Changing a minibinder against a PAS domain-containing protein

The target is a PAS domain-containing protein from Pinirhizobacter.

Target sequence, possibly a single domain: MEGGLKALHFVDLNTLLDQPWVFDEDARQRLNAWDEGVIIANATGELVYANPPAMAMHGTIRLGAVPDDYSLLHGLFTVEGRPFPSPDLPLVRAVRHGETVLESRWRIRRPDGSVLAATGSAYPLHDEDGNRVGGILLCVPMDSAGQEKPATS

Starting binder: SRRERLRRIAARLLEEILAPEEDDLGAEEVRFSALITVTDKRGRRAHFLFSNRATPAQIERGRRRAERRGREIAAEFPDIESIDVDLRALPR

A model of the two together, with the target as the first chain:
Amino acid sequence: MEGGLKALHFVDLNTLLDQPWVFDEDARQRLNAWDEGVIIANATGELVYANPPAMAMHGTIRLGAVPDDYSLLHGLFTVEGRPFPSPDLPLVRAVRHGETVLESRWRIRRPDGSVLAATGSAYPLHDEDGNRVGGILLCVPMDSAGQEKPATS
Amino acid sequence: SRRERLRRIAARLLEEILAPEEDDLGAEEVRFSALITVTDKRGRRAHFLFSNRATPAQIERGRRRAERRGREIAAEFPDIESIDVDLRALPR
């Protein structure tokens, strides 16, 4: 694979959560260069990582935030415009209940007052022994019609 | 190692579902992201995130083929229960 698809980049997500104090620096640098928004929570739902696209989408991401605070701290709303209930947030469902939540949609009111529509999927993460050790949210912007936002205007 | 073997199996699946076809010639490529989860018969899961470039047509075909091809490849290995793919085009 490496020799045949030299441009294929990968991250083994299991290594990111094996030792919280040794969050693999190589994996972190690869995720920092990733074009998709990536947000990772540990087993208690504390946010432990967000890459630049995720930060740009939200305007701010508070590392250390716990699930009950996600919506208030990050301006998360349902597509209907109500504050997004914490139990229904895709990353909360993944971390707390082990659910894979595909193509969820939400709105983000950023600190500057602008609103961004987003779509994403959340997945539980497991260690080598099968224990659920966290969750990952993969997200991208959408336009107001519910389609993924083009990279250029 | 066990995870390196599983990564190679996941990468093989991704390469196969994204195999280029004549319709892809001359088409503009976009970046994609694929989360592949390999679950073994003991319930252990390995998670691999992949990225590269492909045409929108390759990505859409890959999305349609992923479930079936994942089952076929998993069936080749007695210790693997399933291979699940979430494949997405990224914004330009």

The structures and binding effects described here, however plausible, are computed predictions and have not been measured.

What happens when the starting binder, the first parent, takes F32I and S51I together? F32 only grazes target L8, while S51 lies against target W34 and forms a backbone hydrogen bond with target H9.

Predicted affinity falls steeply, and the pair is dropped. No reliable model of the complex emerges, so contacts cannot show which change is responsible.

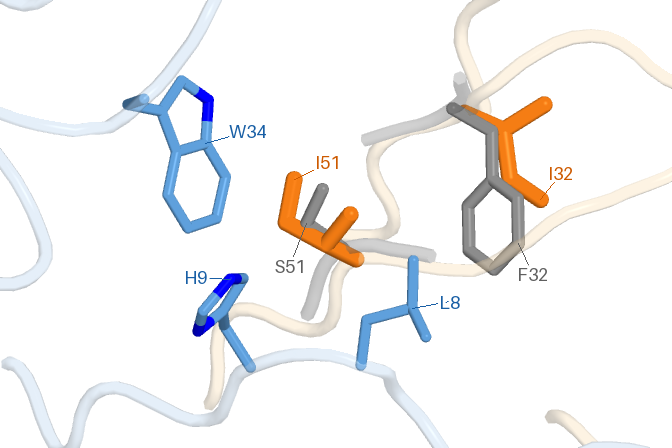
S51I and F32I near target L8, H9 and W34, with old side chains in gray, new ones in orange and target residues in blue. Only one of the repeated predictions is pictured each time, with dashes for its possible hydrogen bonds; only those that persist from model to model count as bonds in the text.

How does N52R fare, at a position on the binder's second strand that just brushes target A7 and L8?

It scores below the parent and is set aside. The binder cannot be placed with confidence, leaving the cause unclear.

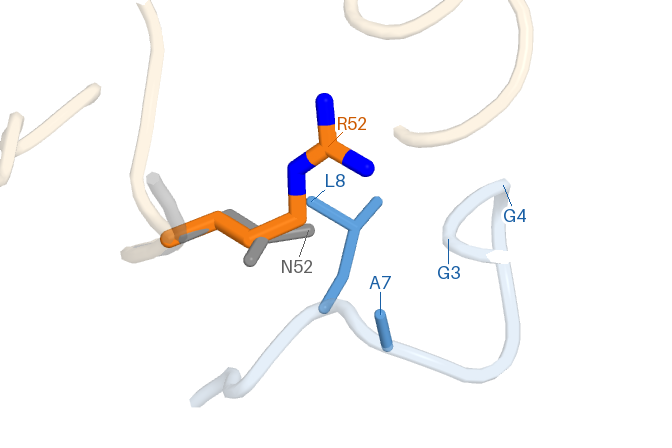
N52R beside target G3, G4, A7 and L8.

What about L49F with L90K? L49 pairs its backbone with target V11 and nestles among target L13, W34 and L138. L90, in the binder's final loop, rests on target D35 and E36.

The pair is predicted to be highly damaging, and the parent stays. There is no trustworthy bound structure. Phenylalanine may crowd the hydrophobic site, but its effect cannot be separated from the lysine's.

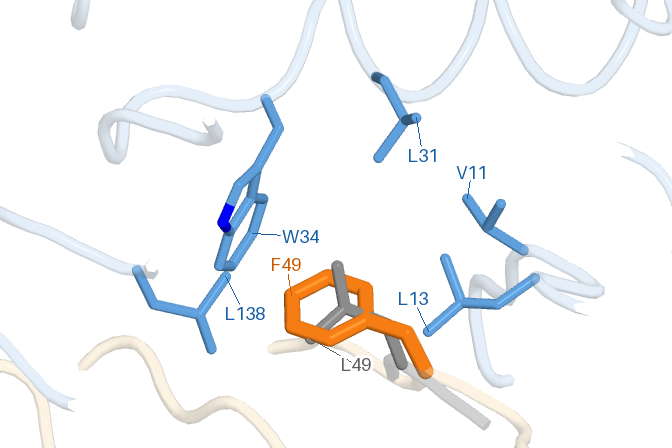
L49F among target V11, L13, L31, W34 and L138.

What does L90H do alone, replacing that same leucine beside target D35 and E36?

Predicted affinity falls, so leucine remains. The binding geometry is too uncertain to explain why.

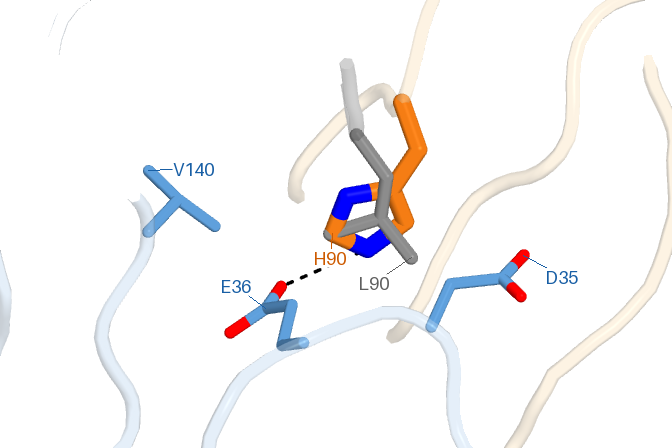
L90H near target D35, E36 and V140.

What follows from H47P? This second-strand histidine touches target L13 and L125, pairs its backbone with L13, and forms hydrogen bonds with target N14 and H126.

The change is predicted to be deleterious and is discarded. No dependable complex is modelled, but chemistry suggests a reason: proline lacks both the backbone NH used in strand pairing and histidine's polar ring.

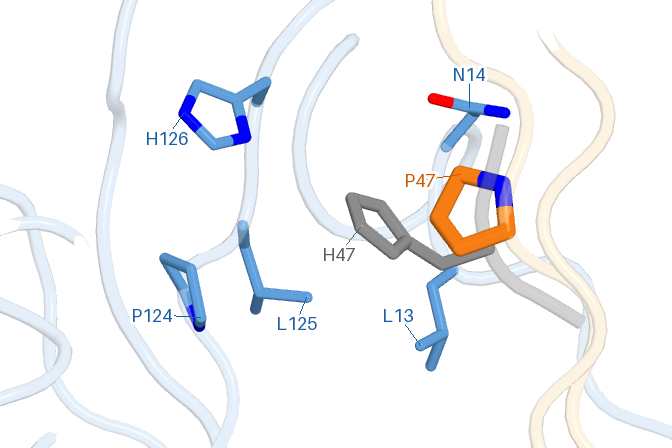
H47P with target L13, N14, P124, L125 and H126.

How does the binder respond to L35F, where a first-strand leucine leans on target Y123?

Predicted affinity rises sharply, and this design becomes the parent. F35 keeps the Y123 contact and also reaches target L13, L125, I136 and L138. The larger ring probably fills a hydrophobic patch that leucine only partly covers.

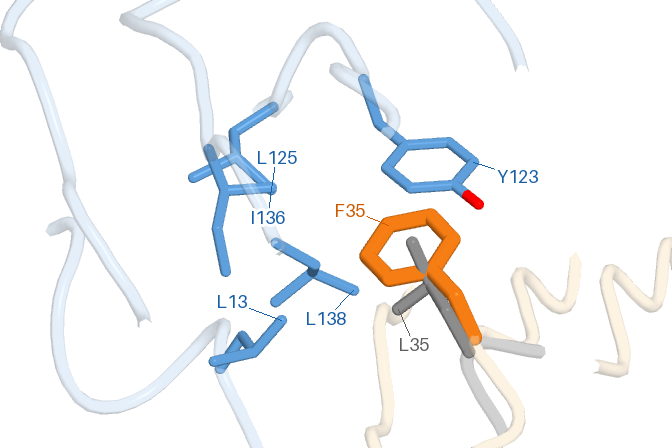
L35F among target L13, Y123, L125, I136 and L138.

What is the effect of R7A with S51Q? R7, on the first helix, lies against target F10, and S51 meets target H9 and W34.

Together they are predicted to be neutral and are not kept. A7 still touches F10. Q51 preserves the serine's contacts and adds a hydrogen bond to the backbone of target D35, so there appears to be room at this position for a longer polar side chain.

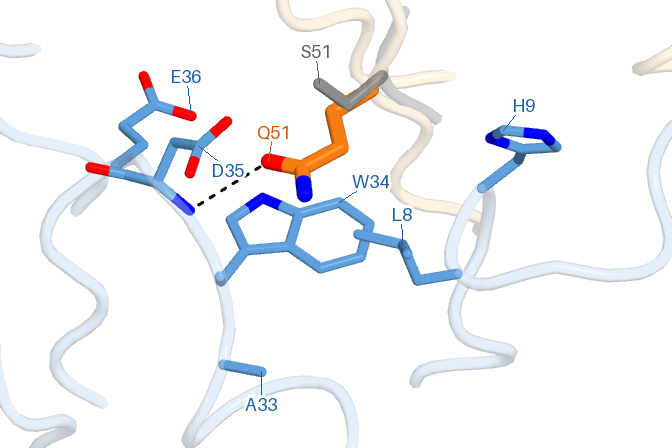
S51Q near target H9, W34, D35 and E36.

Where does R44L lead, given that this second-strand arginine rests against target E128?

It scores far below the parent and is dropped. L44 touches target E128 and D129, while binder L49 loses contact with target L13. An acidic loop likely suits a positive side chain much better than an oily one.

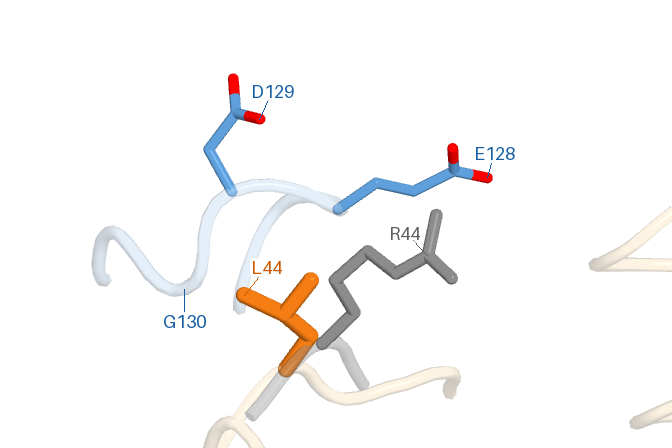
R44L beside target E128, D129 and G130.

And R45P, next along the strand? R45 touches and hydrogen-bonds to target H126, and its backbone bonds to target N14.

This change is predicted to be advantageous and joins L35F in the parent. P45 gives up the hydrogen bond to H126 but still lies against it and keeps the bond to N14. Binder R44 now reaches target D129 and G130, and binder H47 bonds to the backbone of target P124. Proline may hold this stretch in a shape that helps its neighbours engage.

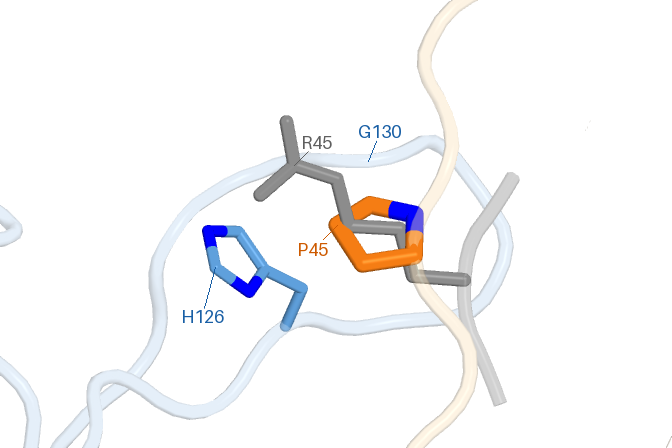
R45P near target H126 and G130.

What comes of D86H on the third strand, where aspartate touches target L102 and Y123 and hydrogen-bonds to the tyrosine?

The design scores level with the parent, which is retained. H86 touches both residues without the hydrogen bond, suggesting that the bond contributes little.

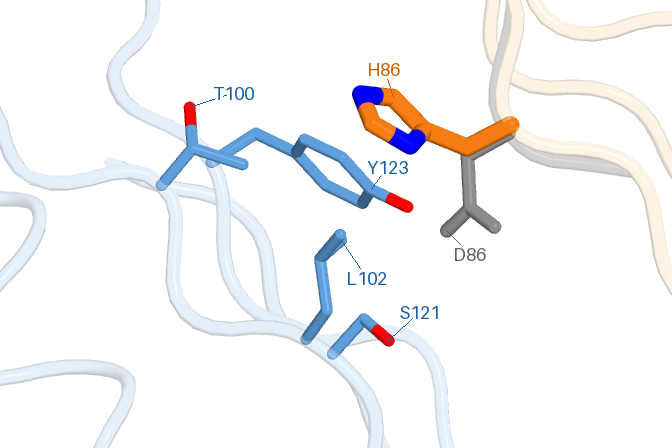
D86H with target T100, L102, S121 and Y123.

How do S33R and F48W perform together? S33, on the first strand, hydrogen-bonds to target E36, and F48, on the second, sits against target D12.

Predicted affinity rises, and both changes enter the parent. R33 forms a salt bridge with E36, hydrogen-bonds to target Y123 and lies along target W34 and L138, while W48 keeps the D12 contact. Elsewhere, binder R88 gains a salt bridge to target E148 and binder R2 loses one to target E128. Arginine's long stem and charged tip seem well matched to this mixed surface, though the trial isolates neither change.

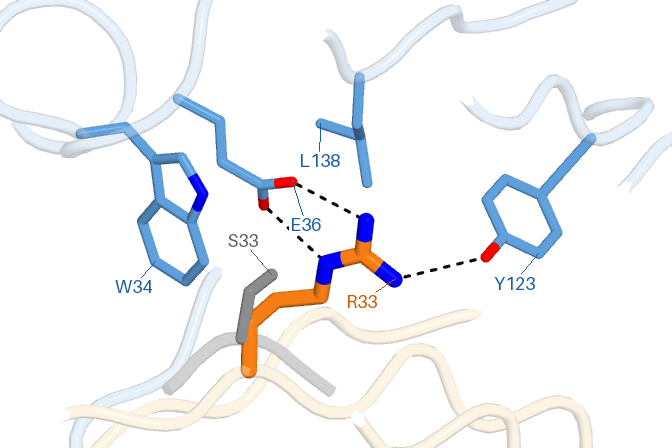
S33R among target W34, E36, Y123 and L138.

What if D86N removes the charge from the aspartate lying against target L102 and Y123?

The change is predicted to be tolerated, with no gain, and is not carried forward. N86 keeps both contacts, although binder R63 loses a salt bridge to target E103. As with histidine, the negative charge appears dispensable.

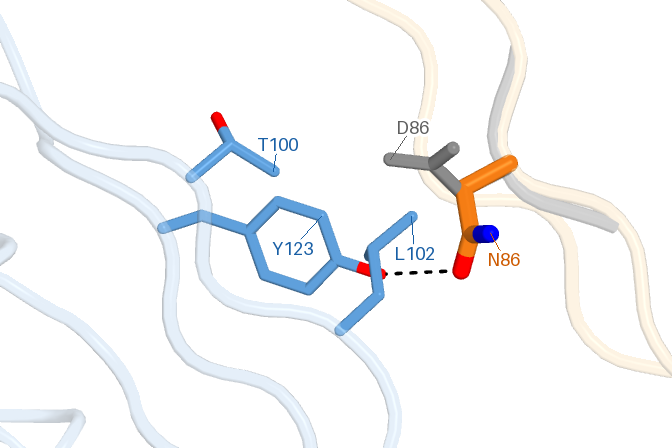
D86N near target T100, L102 and Y123.

What results from F50I with L90Y? F50, on the second strand, covers target L8 and F10, and L90 touches target E36.

The pair scores below the parent and is discarded. I50 still meets L8 and F10, and Y90 touches target D35 and hydrogen-bonds to E36, but binder S51 loses its backbone bond to target H9. Looser strand pairing may explain the decline, and either change could be responsible.

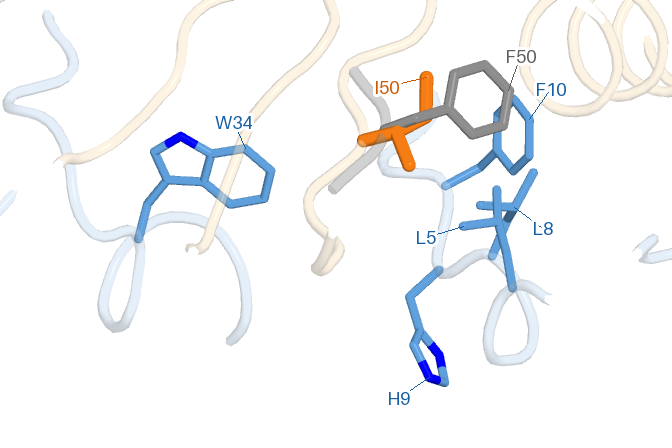
F50I with target L5, L8, H9, F10 and W34.

How does L49Y fare alone, replacing the leucine that sits among target V11, L13, W34 and L138?

Predicted affinity falls a long way, so leucine stays. Y49 keeps its backbone bond to V11 and touches the other three, but no longer packs against V11. Binder R33 also loses its hydrogen bond to target Y123. An aromatic ring is probably too bulky here, which would fit the earlier trial containing L49F.

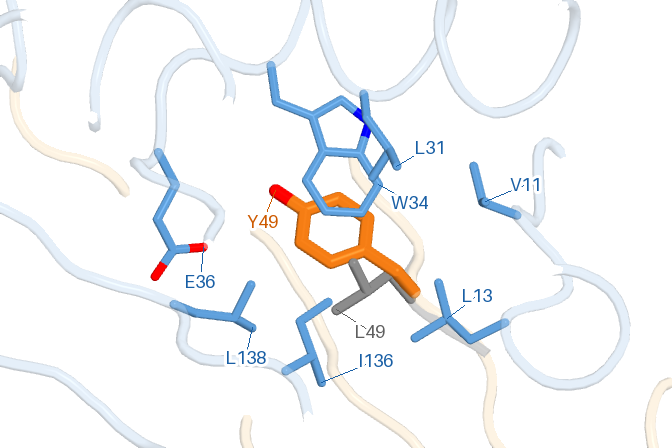
L49Y among target V11, L13, W34 and L138.

What does A89G do on the third strand, where alanine makes only glancing contact with target E148?

Predicted affinity holds about steady, and the parent is unchanged. Glycine has equally little contact, so the methyl group likely matters little to the interface.

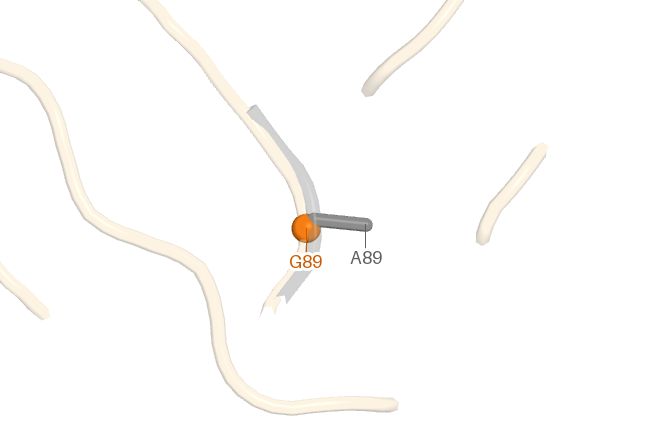
A89G, with no target residue close enough to be drawn.

What happens with R33F? The arginine rests on target W34 and L138, pairs its charge with target E36 and hydrogen-bonds to target Y123.

The change is predicted to be strongly deleterious and is rejected. Of those contacts, F33 retains only L138. This site appears to need polar partners and reach that phenylalanine cannot supply.

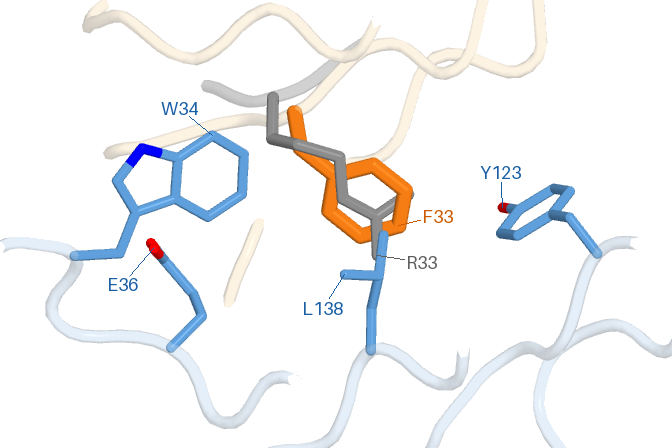
R33F near target W34, E36, Y123 and L138.

Which design is best overall? The one carrying S33R, L35F, R45P and F48W, which scores far above the start and has a confidently modelled interface.

Final binder: SRRERLRRIAARLLEEILAPEEDDLGAEEVRFRAFITVTDKRGRPAHWLFSNRATPAQIERGRRRAERRGREIAAEFPDIESIDVDLRALPR

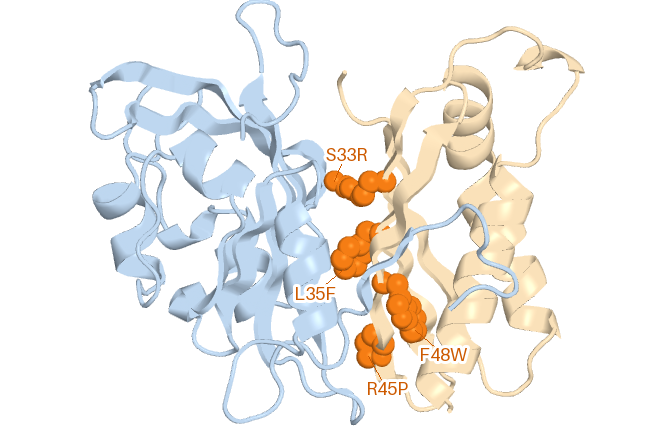
The whole final complex, with the target in pale blue, the binder in pale orange and side chains that differ from the start as orange spheres.

What, then, does this target want from a binder?

The predictions favor a strand whose backbone, at binder H47, L49 and S51, pairs with target L13, V11 and H9. Around it, they favor hydrophobic side chains sized to their sites: phenylalanine at binder position 35, against target L13, Y123 and I136, but leucine at 49. Arginine is preferred near acidic target residues, at binder position 33 facing E36 and at 44 beside E128 and D129. Proline suits position 45, while tryptophan at 48 is compatible but has no separately shown benefit. Binder positions 86 and 89 accept the changes tried.

The predictions argue against proline at 47, tyrosine at 49, hydrophobic replacements for R33 or R44, arginine at 52 and histidine at 90. F32I, S51I, L49F, L90K, F50I and L90Y also call for caution, though each scores below its parent only as part of a pair and is never tried alone.